# Side-chain edits in a minibinder against a YtkA-like protein

The target was a YtkA-like protein from Cocleimonas.

Target sequence: MYFSDLRTMIKSILIFGLLLYFQFLYANNTASWKKSQVSENEHYSVDLLCKHPPTLGGFLPCSLVLSDNSNPISNAIIKIEGGMPEHHHGLPTSPTISWDSEKKAYIIKGLKFSMPGAWQLKFLIEKTKKLPRDIVTINFVID

Starting minibinder sequence: QKLDPEELLTNGEYQRRFNRILDRIKRKYPDQYKARGLNRMSDQELFLDFVSFAENNPDYDSFDEAAEDFLKIMVQ

The two are predicted to dock like this:
Amino acid sequence: MYFSDLRTMIKSILIFGLLLYFQFLYANNTASWKKSQVSENEHYSVDLLCKHPPTLGGFLPCSLVLSDNSNPISNAIIKIEGGMPEHHHGLPTSPTISWDSEKKAYIIKGLKFSMPGAWQLKFLIEKTKKLPRDIVTINFVID
Amino acid sequence: QKLDPEELLTNGEYQRRFNRILDRIKRKYPDQYKARGLNRMSDQELFLDFVSFAENNPDYDSFDEAAEDFLKIMVQ
Repeated sequence: MYFSDLRTMIKSILIFGLLLYFQFLYANNTASWKKSQVSENEHYSVDLLCKHPPTLGGFLPCSLVLSDNSNPISNAIIKIEGGMPEHHHGLPTSPTISWDSEKKAYIIKGLKFSMPGAWQLKFLIEKTKKLPRDIVTINFVID
Repeated sequence: QKLDPEELLTNGEYQRRFNRILDRIKRKYPDQYKARGLNRMSDQELFLDFVSFAENNPDYDSFDEAAEDFLKIMVQ
């Protein structure tokens, strides 16, 4: 009885240690800025992962993971819009977003911000035969 | 085929190649080019923005593909 309990405890410690080590490795290799949000009609969950926090003037590399009840979605048609609610001001560019099968994420290209203040990004998930229309809004501030 | 930002900045042939693609975009989307204020930027300023875009999008295999995608993002 004691040896059985000890083996189970040792295995649990080793498994837990591997999970912590794995999470440490992923944290060192992941994006430095992440935002998660649920869509307005609650059809989708979105993780926005960017190389760095939003800054002025430079292009910001980002990817987006879209899911439904933890099931990844790869067949969505997504449009990206953005602006500053207080300034009636849009994005300075027209970013694109498309599925990348190697990265298993939607890749955002050409995302740039023009001034400090409060920003919104909106991801419009278009209606298809399989997918309902919805919108995800991500808010942030650029200092 | 990988686009090296240092090579893009130091070899003037890339600026000239970019400018040829830029001229095609100006002719194709003249109203949008003005509306985005791109006519107020120098060719060099716009090329430097392109180099930054290419640095942040390393998966492009072709200079022309990268430049055309960049310019469509800027113009649209």

All structures and binding outcomes described here were predicted by computation, and none was measured in an assay.

## Helices 4 and 5 at target Phe59 and Gly110

The first mutant, I73L in binder helix 5, was a far poorer predicted binder than the starting design. Ile73 had rested against target Thr93, Lys109 and Gly110 while its backbone hydrogen-bonded to that of Ser94. With leucine, the binder could not be placed reliably. Since the two side chains are equal in size, the position of the branch probably mattered.

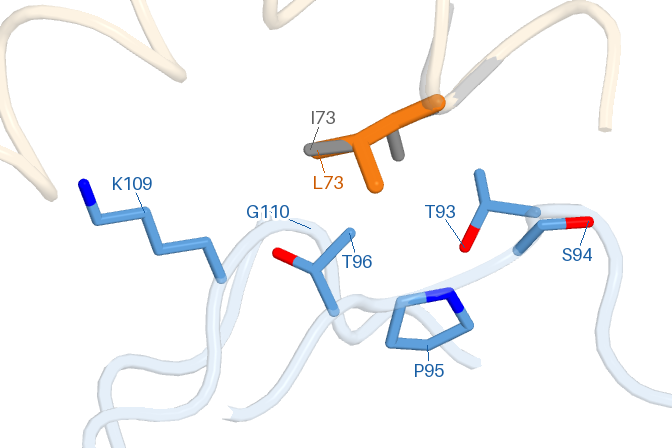
I73L laid onto the earlier pose, with the old side chain gray, the new one orange and target residues, including Thr93, Ser94 and Gly110, blue. In every panel, a dashed line is a polar contact in that particular model; the text goes by what most predictions agree on, which may be fewer bonds.

I73R, at the same position, also ranked far below the starting design. No dependable complex emerged. Arginine would bring a long, positive side chain close to target Lys109, so charge repulsion may have compounded a poor fit.

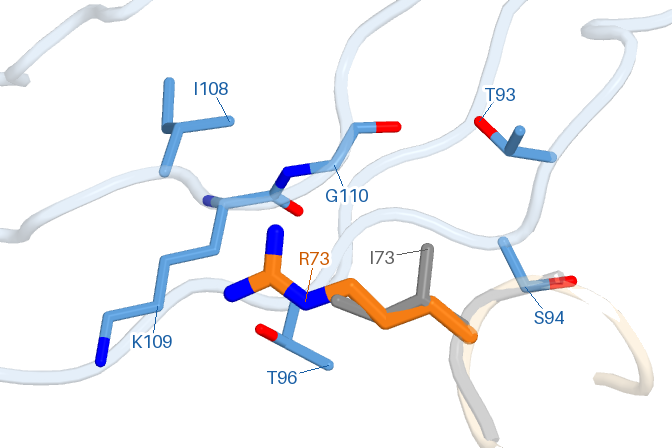
I73R laid onto the earlier pose, near target Thr93, Lys109 and Gly110.

In binder helix 4, F53L was predicted to be severely damaging. Phe53 had lain against target Phe59 and Gly110, and the mutant had no well-defined position on the target. Leucine is hydrophobic too, but presumably could not replace the flat face of the ring.

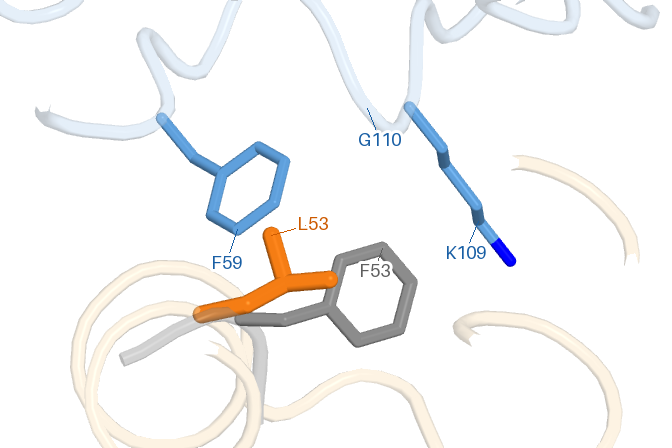
F53L superimposed on the earlier pose, beside target Phe59, Lys109 and Gly110.

With S52W, one residue earlier, the modelled interface deteriorated sharply. Binder Ser52 had only grazed target Phe59, and tryptophan left the docking uncertain. There may have been too little room for so large a ring.

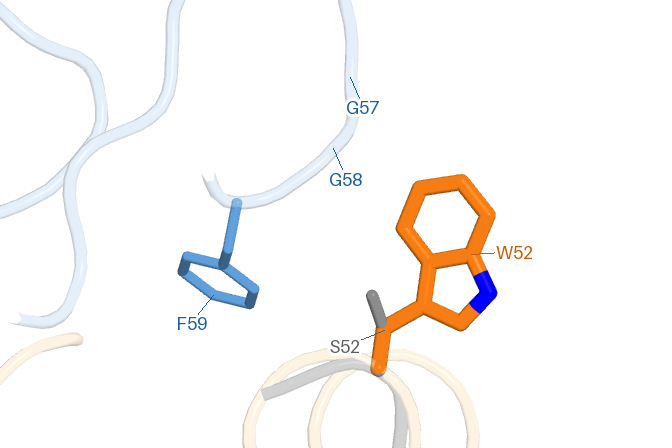
S52W laid onto the earlier pose, by target Gly57, Gly58 and Phe59.

## Charged positions and the hydrophobic patch

R36Q, in binder helix 3, ranked far lower than the starting design. Arg36 had hydrogen-bonded to target Ser94 and the Leu91 backbone while leaning on Thr93. The mutant gave no trustworthy complex. Glutamine can donate hydrogen bonds, but probably lacked the reach or charge to hold this target loop.

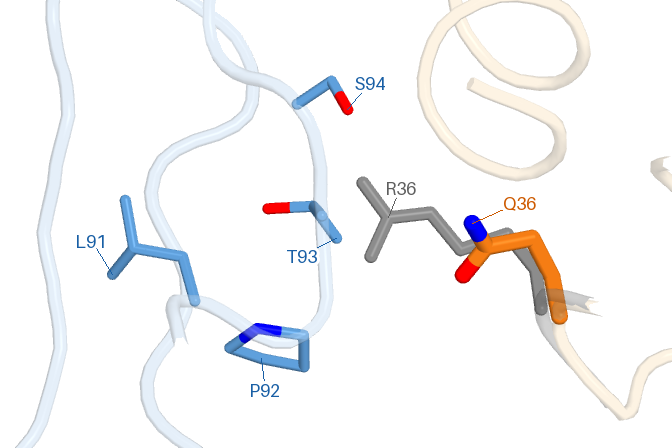
R36Q with target Leu91, Pro92, Thr93 and Ser94.

The binder loop edit D59L produced a much poorer predicted binder. Asp59 had formed a salt bridge with target Lys103 while sitting near the like-charged Asp100. Leucine removed attraction and repulsion together, and the binding mode became unclear, suggesting that the salt bridge was worth more than the repulsion cost.

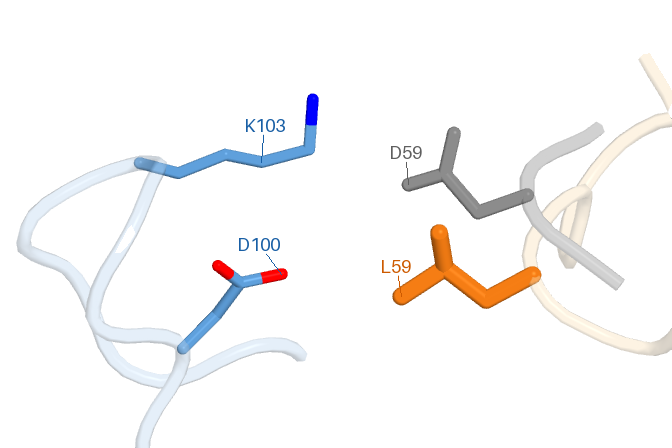
D59L with target Asp100 and Lys103.

Back in helix 4, F53W made the modelled interface deteriorate badly. Where phenylalanine had met target Phe59 and Gly110, tryptophan yielded no settled arrangement. With both a smaller aliphatic group and a larger aromatic one disfavored, the site appeared to select for shape.

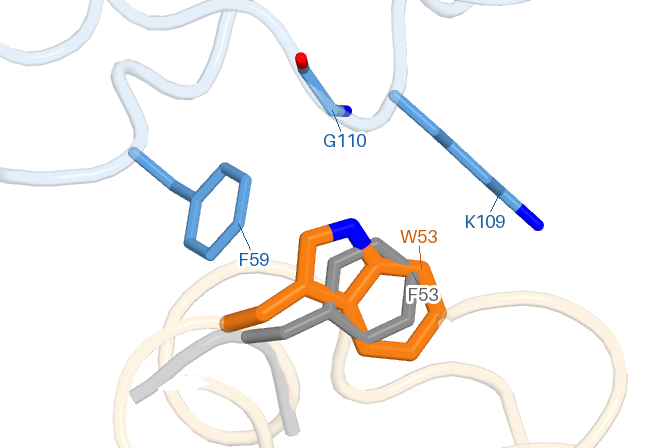
F53W overlaid on the earlier pose, with target Phe59, Lys109 and Gly110.

The helix 5 mutant I73N fell far down the ranking. Its contacts could not be assigned with confidence. A polar amide was probably a poor substitute for hydrocarbon against target Thr93, Lys109 and Gly110, although the leucine mutant had already suggested that hydrophobicity alone was insufficient.

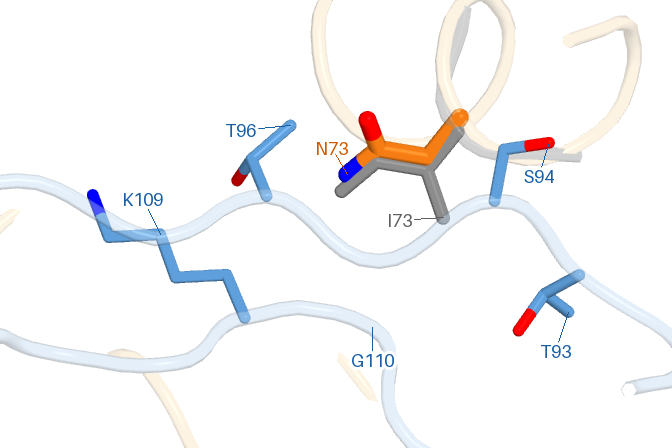
I73N laid onto the earlier pose, among target Thr93, Ser94, Lys109 and Gly110.

R36L, in helix 3, was predicted to do heavy damage. Leucine's side chain cannot make the hydrogen bonds that arginine had offered target Leu91 and Ser94, which may be why no convincing complex formed. The starting design was still the running best.

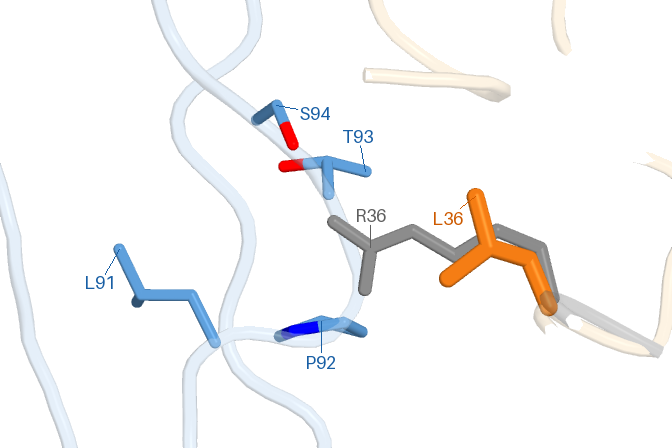
R36L overlaid on the earlier pose, alongside target Leu91 to Ser94.

## Around target Pro61, and binder helix 2

N56V, in helix 4, gave a far better predicted binder and became the running best. Like asparagine, Val56 sat against target Pro61. Elsewhere, binder Phe53 gained a contact with target Lys109, and binder Ile73 with target Thr96. A nonpolar side chain plausibly suited the proline ring better than an amide did, and may have let both helices settle more snugly.

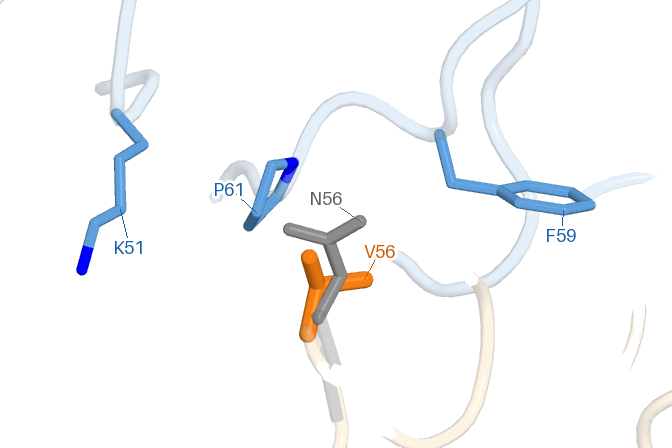
N56V with target Lys51, Phe59 and Pro61.

Added to N56V, the helix 2 edit E13K was predicted to be tolerated, leaving the ranking essentially unchanged. Neither glutamate nor lysine kept a lasting contact with the target, which probably explains why reversing the charge mattered so little. The edit was not carried forward.

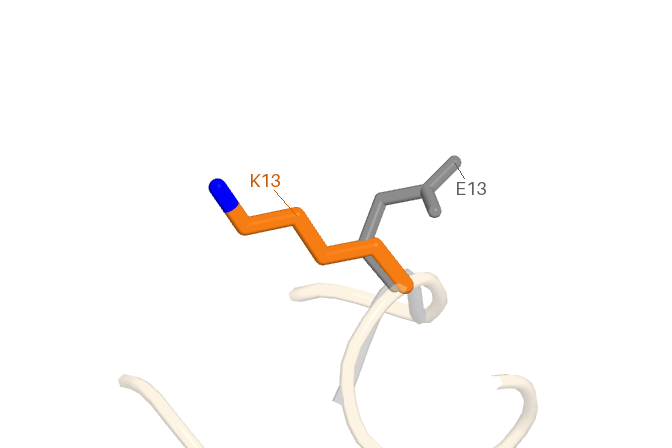
E13K, with no target residue near enough to be drawn.

## Target Lys112 and the loop around Ser94

D49A, in binder helix 4, ranked far below the running best. Asp49 had formed a salt bridge with target Lys112, and with alanine the binder had no reliable placement. Loss of the charge pair was the likely cause.

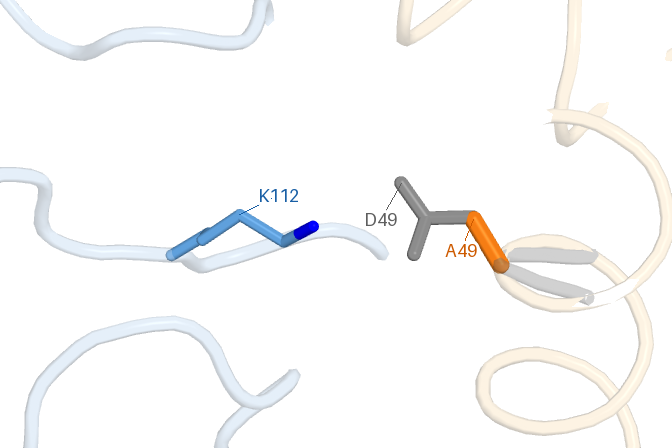
D49A laid onto the earlier pose, opposite target Lys112.

With D49M, the modelled interface also deteriorated greatly. Methionine offered more length than alanine but no charge to pair with target Lys112, and the complex was again ill-defined. Together, these mutants suggested that the carboxylate mattered more than filling the space.

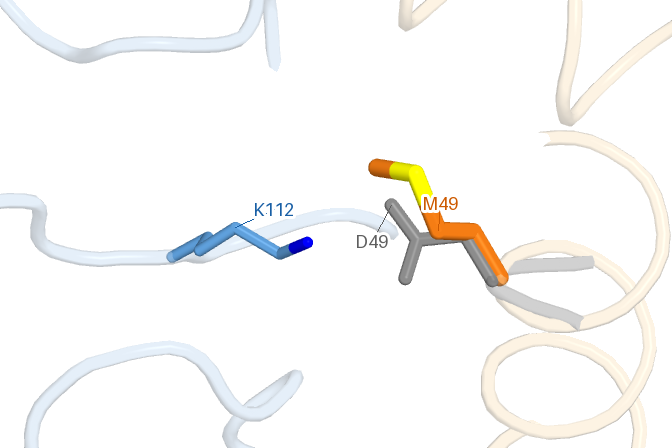
D49M superimposed on the earlier pose, with target Lys112.

I73L, this time on the N56V background, was a much poorer predicted binder than the running best. Leu73 kept the backbone hydrogen bond to target Ser94 and the contact with Gly110, but touched Pro95 in place of Thr93, Thr96 and Lys109. Binder Phe53 also lost target Lys109 and Gly110, and binder Asn57 lost its contact with that lysine. Moving one methyl group thus seemed to disturb packing well beyond the edited site.

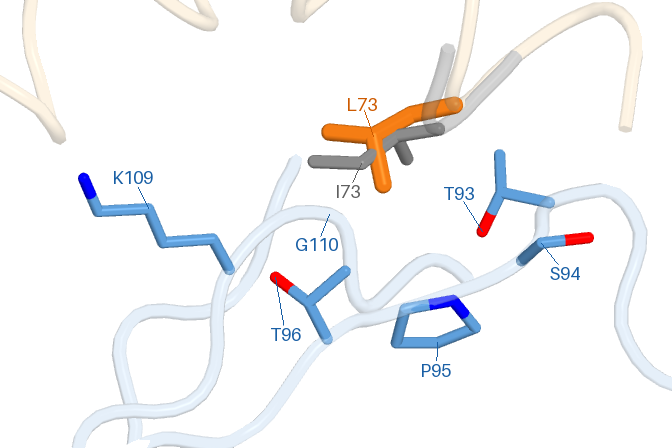
I73L with target Thr93, Ser94, Pro95, Thr96, Lys109 and Gly110.

In helix 3, R36N was predicted to be highly damaging. In the running best, Arg36 had hydrogen-bonded to target Ser94 and the backbones of Leu91 and Pro92, and had lain against Thr93. Asparagine gave no credible docking. Like glutamine and leucine, it lacks the long reach and guanidinium group that this loop appeared to need.

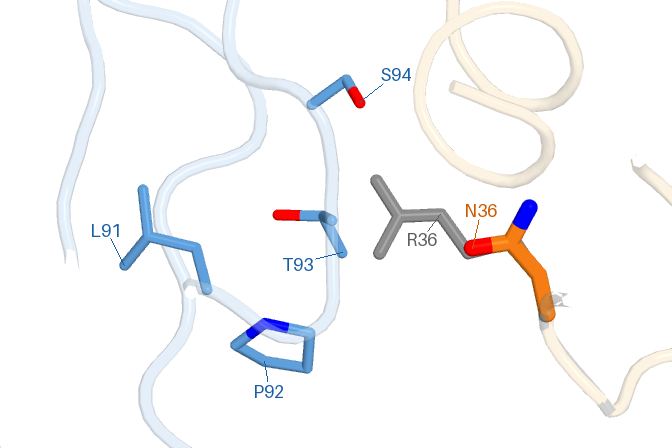
R36N laid onto the earlier pose, beside target Leu91, Pro92, Thr93 and Ser94.

## Helix 4 and the following loop

F50L improved the modelled interface and joined N56V in the running best. Neither Phe50 nor Leu50, in binder helix 4, made steady contact with the target, and binder Phe53 lost its contact with target Gly110. The contacts did not explain the gain, though altered packing within the binder was one possibility.

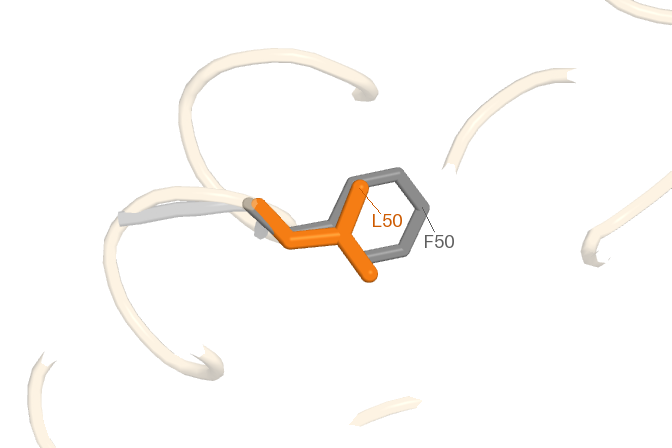
F50L, with no target residue close enough to be shown.

D49A, repeated on the N56V/F50L design, again gave a far poorer predicted binder. Alanine could not pair with target Lys112, and the binder's placement became uncertain. The two retained edits apparently could not compensate for losing that salt bridge.

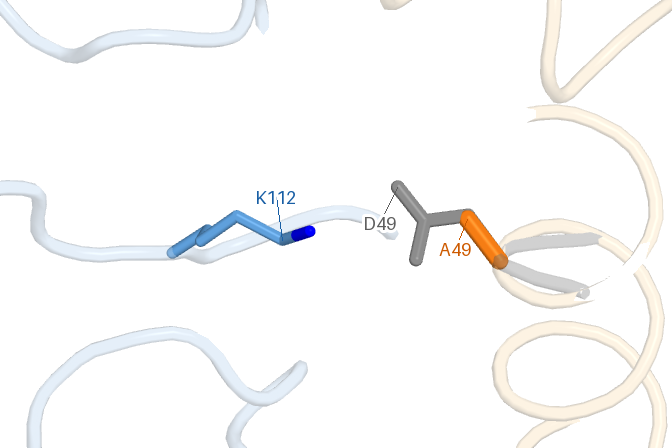
D49A laid onto the earlier pose, facing target Lys112.

N57D, in the binder loop after helix 4, ranked far lower than the N56V/F50L design and was not kept. Aspartate lay against target Lys109 as asparagine had, without forming a salt bridge, while binder Ile73 lost touch with target Thr96. Placing a charge in the interface without pairing it may have been costly, even with a lysine nearby.

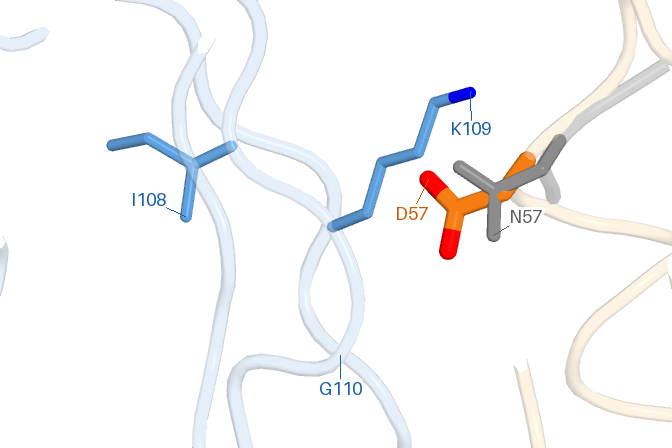
N57D with target Ile108, Lys109 and Gly110.

## The interface as a whole

The overall best design was N56V/F50L, which ranked far above the starting design and had a confidently predicted interface.

Final minibinder sequence: QKLDPEELLTNGEYQRRFNRILDRIKRKYPDQYKARGLNRMSDQELFLDLVSFAEVNPDYDSFDEAAEDFLKIMVQ

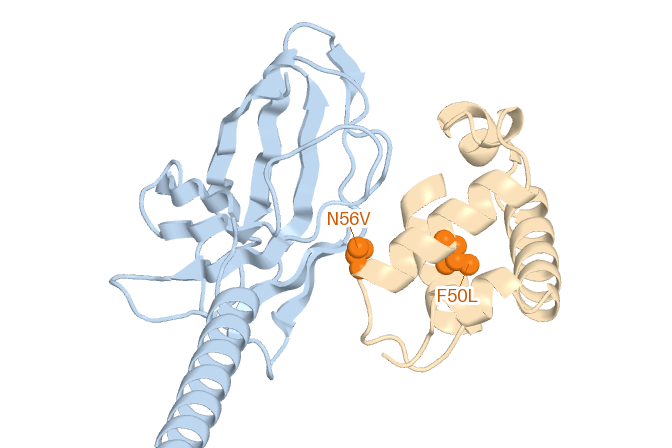
The whole final complex, with the target pale blue, the binder pale orange and the N56V/F50L side chains as orange spheres.

The predictions favored a closely fitted hydrophobic patch on the binder: beta-branched Ile73 against target Thr93, Thr96, Lys109 and Gly110, the Phe53 ring against target Phe59 and Lys109, and nonpolar Val56 on target Pro61. Binder Phe70 and Met74 also met target Phe59, but were never varied. Among the polar contacts, the models favored a long, hydrogen-bonding Arg36 at the target's Leu91 to Ser94 loop, and acidic Asp49 and Asp59 opposite target Lys112 and Lys103, respectively. They also preferred leucine at binder position 50, despite its lack of steady target contact.

The predictions argued against changing side-chain shape at binder positions 53 and 73, removing the charges at 36, 49 or 59, putting a bulky ring at 52, or replacing neutral Asn57 with aspartate.